Engineer: The target is a DUF2384 domain-containing protein from Marinobacter.

Target sequence: MNPSIKITNSHGKAGLQWLVDQAERWHLSDDELASLLGVTETALKNWLAAVRSTGDQSPEFPESVIERMGLLLGLHKALVCLTPAGHQDLADEWFKKPIHLWGLNGNSIRSHILDEPSAEKLTELVSQIRSGAA

Starting minibinder sequence: SSLKDLLEEAKKYYTPEQVRKIEKLLKQAFREIKEKGLSEEEAKAVFMDVFGITGKDNEELADMAYEVYEN

Predicted structure:
Amino acid sequence: MNPSIKITNSHGKAGLQWLVDQAERWHLSDDELASLLGVTETALKNWLAAVRSTGDQSPEFPESVIERMGLLLGLHKALVCLTPAGHQDLADEWFKKPIHLWGLNGNSIRSHILDEPSAEKLTELVSQIRSGAA
Amino acid sequence: SSLKDLLEEAKKYYTPEQVRKIEKLLKQAFREIKEKGLSEEEAKAVFMDVFGITGKDNEELADMAYEVYEN
């Protein structure tokens, strides 16, 4: 099973809007979010400006960015699935807390994925979390 | 203590859905601890995470999990 949640390019705007809100709860700056997506902060800010200015137009996102969005959404869903129903705040806290499971060795998920970000690292982490959640 | 005994004790603190998640995470934790040769202190930190993420910290259950791991 692919650990990412499938996002099509036609839904890229909605994915980006979700990520901006989620990045706030995860305490991610624009440059950190851009790094997770594999793009420059300038590219991210241009996309944010485009979606705000035009309303209806969805920018065309590179496939790699669509993949990263899906992986981050998949990571969020995996954490929500582990935490109790109605306690989504706990899932967001565990994104930021030191963790000793999943090979994290006392690093947070946040620090781990920001250290040399890649689709491969995100994929592996989501897969490990989902193994315990299934 | 056995895994069955641990899970019965866990029912005092967690819902049936949470207990199912705990069991799966404990089995994953047992494998990771063994593969990496984690110390007792490190292993207990892993078990504290299992209970914390599924509901709330529980040192008593984390201690029991280490006993189950050791047999």

Analyst: All structures and binding outcomes here are computed, not measured.

Engineer: Would you expect Ala29→Leu + Glu32→Asp + Ile53→Tyr to help this binder engage the target?

Analyst: No, it is predicted to hinder engagement severely, and no reliable pose emerges. On the binder's helix 2, Ala29 grazes the target's Leu101, and Glu32 hydrogen-bonds to the backbone of target Trp102 and Gly103. Ile53, on helix 3, nestles against target Leu82, Trp94 and Trp102. Aspartate may fall short, or the larger residues may crowd the interface. The starting design remains the parent sequence.

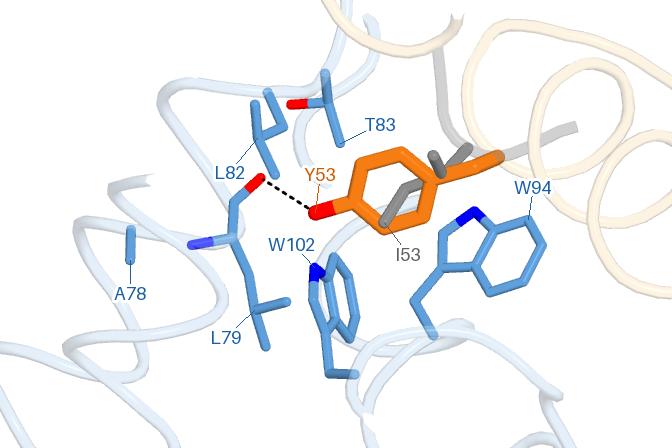
Ile53→Tyr near target Leu82, Trp94 and Trp102, with the old side chain gray, the new one orange and target residues blue. Throughout, dashed lines are the polar contacts of just the one model drawn; the text counts only contacts that most of the models share.

Engineer: Would the binder bind better or worse after Lys24→Ala + Asp49→Ile?

Analyst: Much worse, apparently, and the model cannot place it with confidence. Lys24 on helix 2 hydrogen-bonds to the backbone of target Ala134, while Asp49 on helix 3 bonds to both backbone and side chain of target His100. Neither replacement side chain can form hydrogen bonds, which may explain the loss.

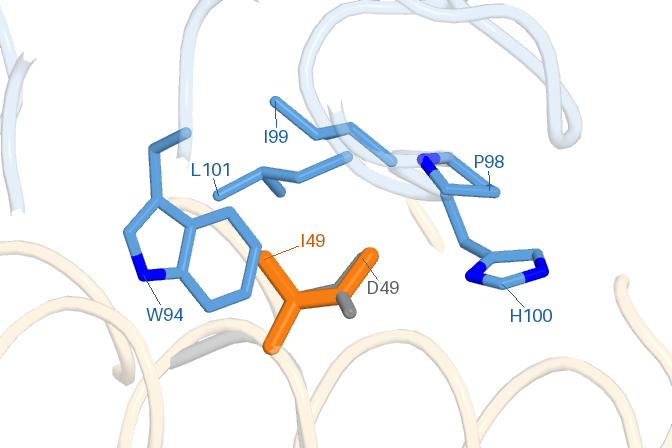
Asp49→Ile, laid onto the earlier pose, near target Trp94, Ile99 and His100.

Engineer: Is binding diminished in the Glu32→Gln + Gly52→Ala + Thr54→Val variant?

Analyst: No, it is predicted to be enhanced. Gln32 keeps the backbone bonds to target Trp102 and Gly103 and adds one to His100, plausibly because an amide can donate hydrogen bonds as well as accept them. On helix 3, Ala52 rests against target Trp94, which glycine only brushed, while Val54, like threonine, hardly reaches target Leu82 and Pro84. Binder Leu25 and Val50 also gain packing on target Trp102 and Leu101, respectively. The credit can't be divided, and all three mutations enter the parent sequence.

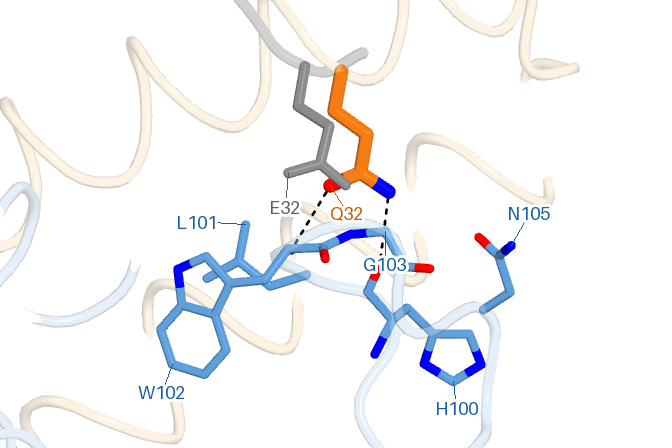
Glu32→Gln beside target His100, Trp102 and Gly103.

Engineer: Lys36→Glu + Ala62→Val: good idea or bad idea for binding?

Analyst: Good idea, as predicted affinity rises. Lys36 on helix 2 has no lasting contact, but Glu36 hydrogen-bonds to target Asn105, and binder Gln32 now does too. A carboxylate is a natural partner for asparagine's amide. Position 62, on helix 4, stays clear of the target, though an indirect contribution is possible. Both mutations join the parent sequence.

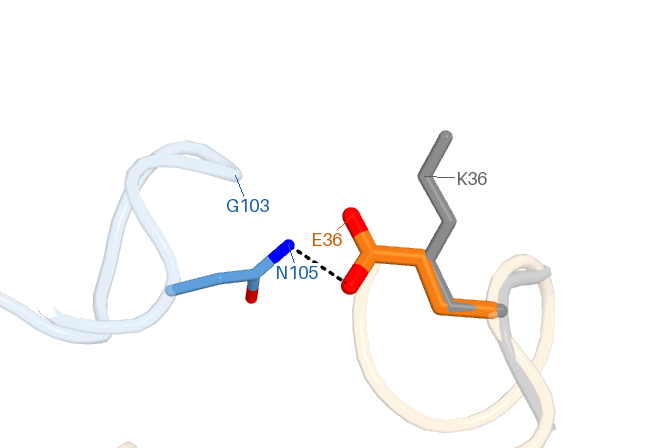
Lys36→Glu near target Gly103 and Asn105.

Engineer: Is Gln28→Asn + Asp49→Asn + Gly55→Pro expected to be affinity-enhancing or affinity-reducing?

Analyst: Expected to be strongly reducing. Gln28 on helix 2 bridges target Trp102 and the Gln128 backbone, whereas the shorter asparagine bonds to the Gly132 backbone instead. Asn49 trades a backbone bond to target Leu101 for one to Pro98, and in a binder loop, Pro55 loses glycine's faint touch on target Pro84. The pose shifts, and binder Lys21 and Lys24 lose their backbone bonds, suggesting that these polar contacts depend on one another.

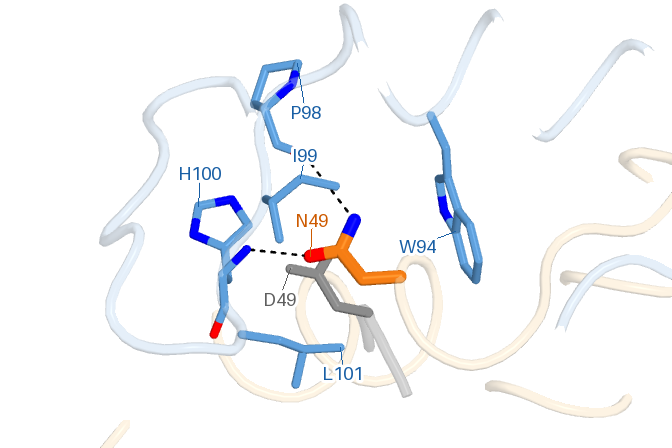
Asp49→Asn near target Pro98, Ile99, His100 and Leu101.

Engineer: Any binding benefit from Gln18→Tyr + Ala52→Tyr?

Analyst: None, it's a large predicted liability. Gln18 on helix 2 only skims target Pro84, while Tyr18 lies against it and bonds to the Leu82 backbone. Tyr52 meets target Lys97 in place of Trp94. However, binder Lys21 and Ile53 come away from target Leu82, and Gln32 from target Asn105. The rings may gain peripheral contacts at the expense of the central fit.

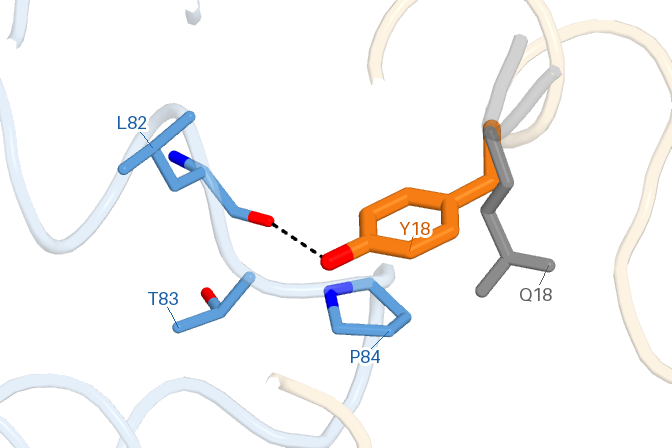
Gln18→Tyr beside target Leu82 and Pro84.

Engineer: Would you expect Glu36→Leu + Val54→Tyr to help engagement?

Analyst: No, it should hinder it greatly. Leucine cannot keep Glu36's hydrogen bond to target Asn105, and binder Gln32 loses that partner too. Tyr54 reaches target Pro84 more firmly than valine does, but binder Lys21 leaves target Leu82 and Leu25 leaves target Trp102. The added packing apparently doesn't compensate.

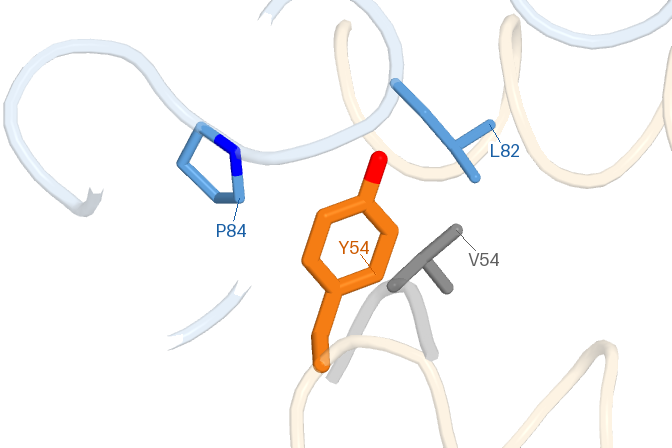
Val54→Tyr near target Leu82 and Pro84, with the old binder laid onto the new pose.

Engineer: Better or worse binding after Gln18→Met + Lys21→Val + Val46→His?

Analyst: Far worse in the prediction, with no dependable pose. Gln18 has little contact to lose, but Lys21 on helix 2 bonds to the backbone of target Cys81 and leans on Leu82. Valine lacks both its reach and its amine. Histidine also puts a polar ring where Val46, on helix 3, fits against target His100 and Leu101. Either change could be costly.

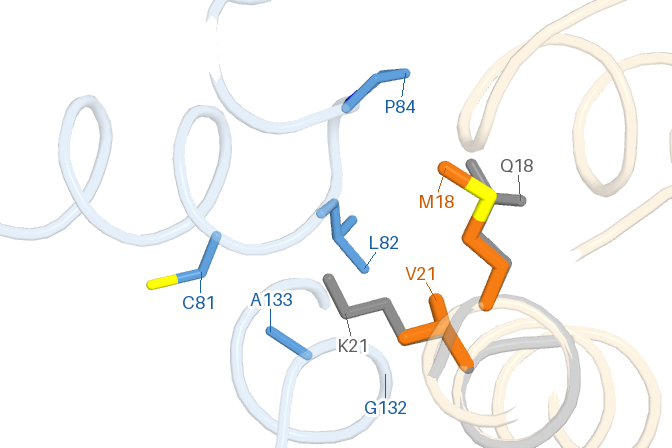
Lys21→Val and Gln18→Met, laid onto the earlier pose, near target Cys81, Leu82 and Pro84.

Engineer: Is binding diminished in the Leu25→Tyr + Ala45→Gln variant?

Analyst: Yes, sharply diminished in the model. Leu25 on helix 2 sits against target Trp102 and Gly132. Tyrosine keeps those, adds Leu82, Leu101 and Ile129, and bonds to the backbone of Ile129 and Ala133. Gln45 on helix 3 meets target His100, as alanine does. Yet binder Lys21 loses target Leu82, and Lys24 loses target Ala134. Perhaps the ring displaces its neighbours, so a well-connected side chain need not make a better interface.

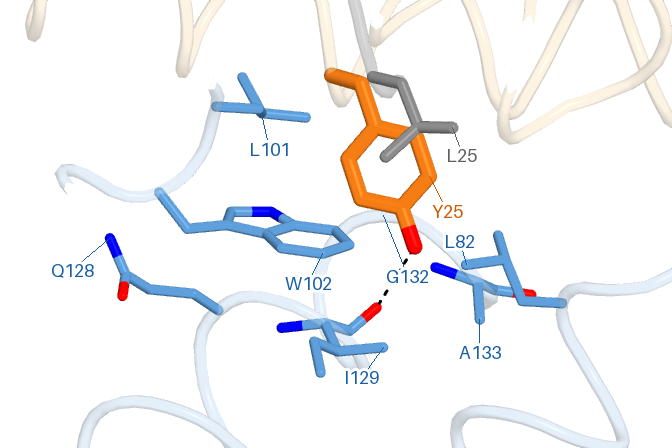
Leu25→Tyr among target Leu82, Trp102, Ile129 and Gly132.

Engineer: Lys21→Met + Glu36→Ala: good idea or bad idea?

Analyst: Bad idea, as predicted binding drops steeply. Methionine preserves lysine's packing on target Leu82 but not its bond to the Cys81 backbone. Ala36 gives up target Asn105, and binder Gln32 loses its bonds to target Asn105 and Gly103. This suggests that hydrophobic contact alone can't replace these polar links.

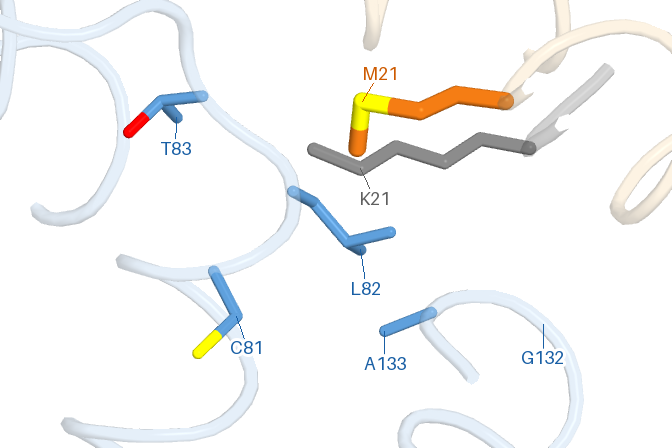
Lys21→Met beside target Cys81 and Leu82.

Engineer: Is Ala29→Pro + Val46→Ala + Ile53→Leu expected to enhance or reduce affinity?

Analyst: Expected to reduce it greatly. Leu53 keeps isoleucine's target partners, Leu82, Trp94 and Trp102. Ala46 retains target His100 but loses Leu101, which Pro29 now presses against. Proline lacks a backbone NH and may distort helix 2. That would fit binder Leu25 leaving target Trp102, and Gln28 and Gln32 losing their backbone bonds to target Gln128 and His100, respectively.

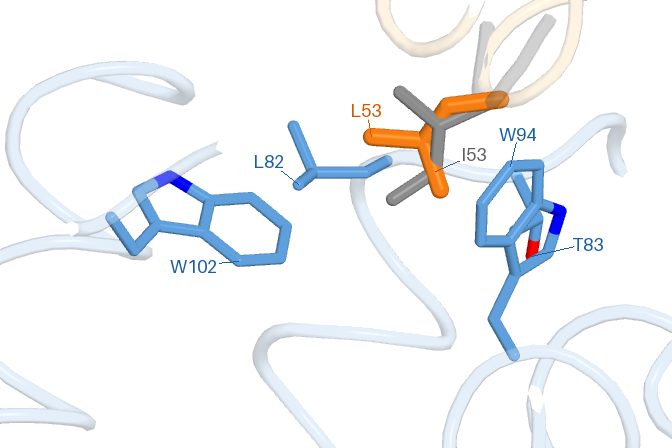
Ile53→Leu among target Leu82, Trp94 and Trp102.

Engineer: Any binding benefit from Asp49→His + Gly55→Phe?

Analyst: None. It's a severe predicted liability, and the pose becomes uncertain. Asp49 tucks against target Trp94, Ile99 and His100 and bonds to the backbone of His100 and Leu101. A histidine ring may not fit that arrangement, and phenylalanine may restrict the binder's loop or crowd target Pro84.

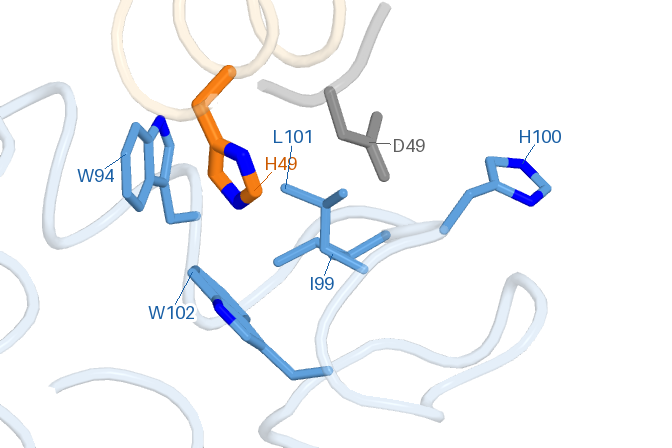
Asp49→His near target Trp94, Ile99, His100 and Leu101.

Engineer: Would you expect Gln32→Ser + Glu36→Lys + Val54→Ile to help engagement?

Analyst: No, it should hinder it. Ser32 holds none of glutamine's contacts with target His100 through Gly103 or with Asn105, probably because it is too short. Lys36 merely brushes target Gly103 and Asn105, without glutamate's hydrogen bond. Ile54 packs more firmly on target Leu82 and binder Asp49 gains a bond to target His100, but these apparently fall short of repaying the loss.

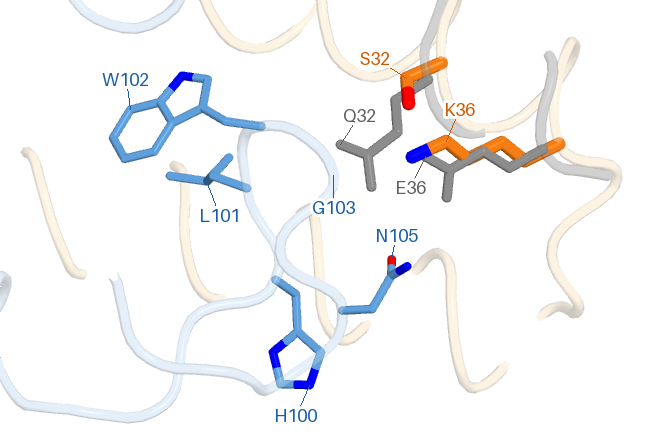
Gln32→Ser and Glu36→Lys near target His100, Trp102, Gly103 and Asn105.

Engineer: Would it bind better or worse after Leu25→Ile + Ile53→Asn?

Analyst: Much worse, apparently, with no trustworthy pose predicted. Both parent residues touch target Trp102. Asparagine brings a polar amide into the hydrophobic patch that Trp102 forms with Leu82 and Trp94, where it may lack bonding partners. Isoleucine branches nearer the backbone than leucine and might also fit position 25 poorly.

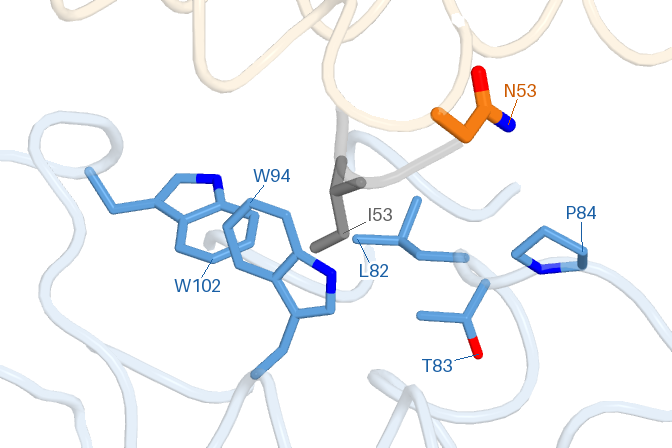
Ile53→Asn, laid onto the earlier pose, near target Leu82, Trp94 and Trp102.

Engineer: Is binding diminished in the Ala45→Asn + Ile53→Val variant?

Analyst: No, predicted binding is about the same. Asn45 lies against target His100, as alanine does. The smaller Val53 loses target Trp102 but keeps Leu82 and Trp94, and binder Gln32 gains packing on target Gly103. Staying aliphatic and branched may be enough at position 53. With no clear gain, the parent sequence is unchanged.

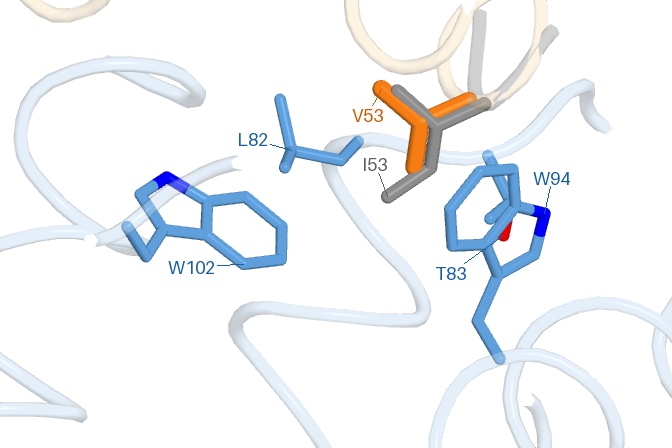
Ile53→Val near target Leu82, Trp94 and Trp102.

Engineer: Val46→Met + Val54→Gly: good idea or bad idea?

Analyst: Bad idea, with a large drop in modelled binding. Met46 keeps valine's contacts with target His100 and Leu101, and Gly54 loses only a faint touch on target Leu82, so the local contacts explain little. Farther off, binder Lys21 loses target Leu82 and Lys24 loses target Ala134. Glycine might loosen helix 3, or the longer methionine might nudge the binder aside.

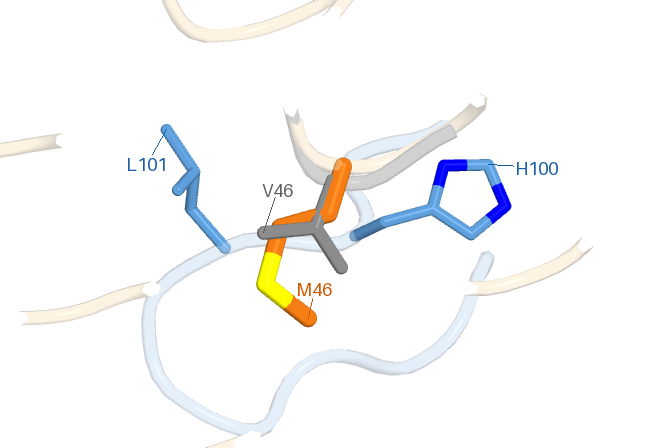
Val46→Met beside target His100 and Leu101.

Engineer: Is Lys24→Arg + Ile53→Lys + Gly55→Leu expected to be affinity-enhancing or affinity-reducing?

Analyst: Expected to be strongly reducing, and no convincing pose results. Arginine keeps the charge of Lys24, which contacts target Gly132 and Ala134, but changes its shape. Leu55 adds bulk to the loop near target Pro84. Lys53 may be the costliest, since it puts a charge where isoleucine meets target Leu82, Trp94 and Trp102, but this candidate doesn't isolate it.

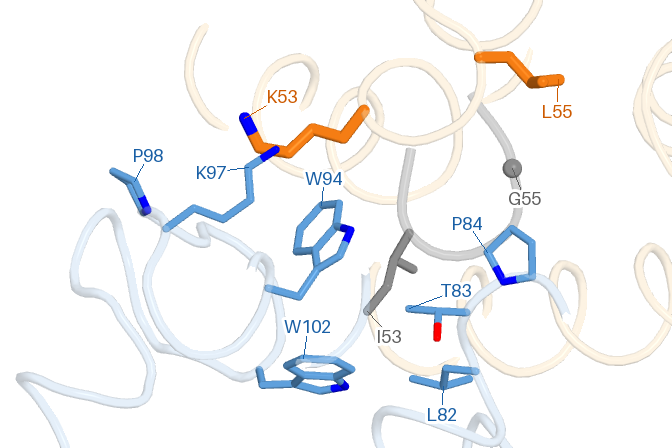
Ile53→Lys and Gly55→Leu, laid onto the earlier pose, near target Leu82, Pro84, Trp94 and Trp102.

Engineer: Which design comes out best overall?

Analyst: The parent sequence carrying Glu32→Gln + Lys36→Glu + Gly52→Ala + Thr54→Val + Ala62→Val. It is predicted to bind far better than the start, with a confidently modelled interface.

Final sequence: SSLKDLLEEAKKYYTPEQVRKIEKLLKQAFRQIKEEGLSEEEAKAVFMDVFAIVGKDNEELVDMAYEVYEN

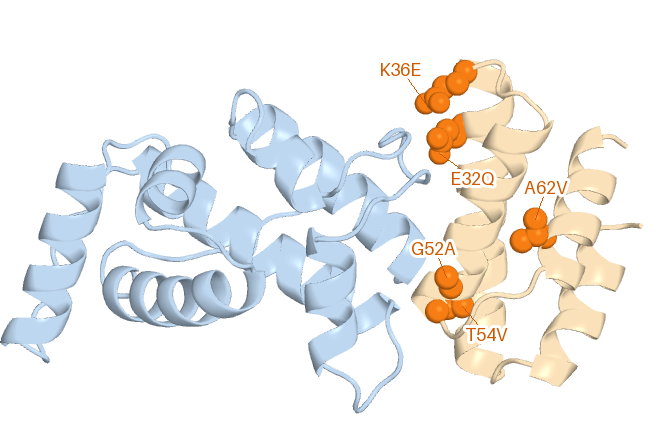
The whole final complex, with the target pale blue, the binder pale orange and side chains that differ from the start as orange spheres.

Engineer: So what does this target want from a binder?

Analyst: The predictions favor a compact hydrophobic centre surrounded by hydrogen bonds, presented by helices 2 and 3. At the centre, binder position 53 suits a branched aliphatic side chain, isoleucine or valine, against target Leu82 and Trp94. Binder Leu25 covers target Trp102, Val46 and Val50 meet target Leu101, and a small Ala52 rests on target Trp94.

Around that, they favor polar side chains of the right length. Binder Gln32 and Asp49 bond to the backbone of the target loop from His100 to Gly103, Glu36 pairs with target Asn105, and Gln28 bridges target Trp102 and Gln128. Binder Lys21 and Lys24 hold the backbone of target Cys81 and Ala134.

The predictions disfavor shortening those polar residues or making them hydrophobic, putting polar or charged groups at position 53, adding aromatic bulk at 18, 25 or 52 through 55, and placing proline in helix 2. Because every candidate combines mutations, these preferences are inferences about each position.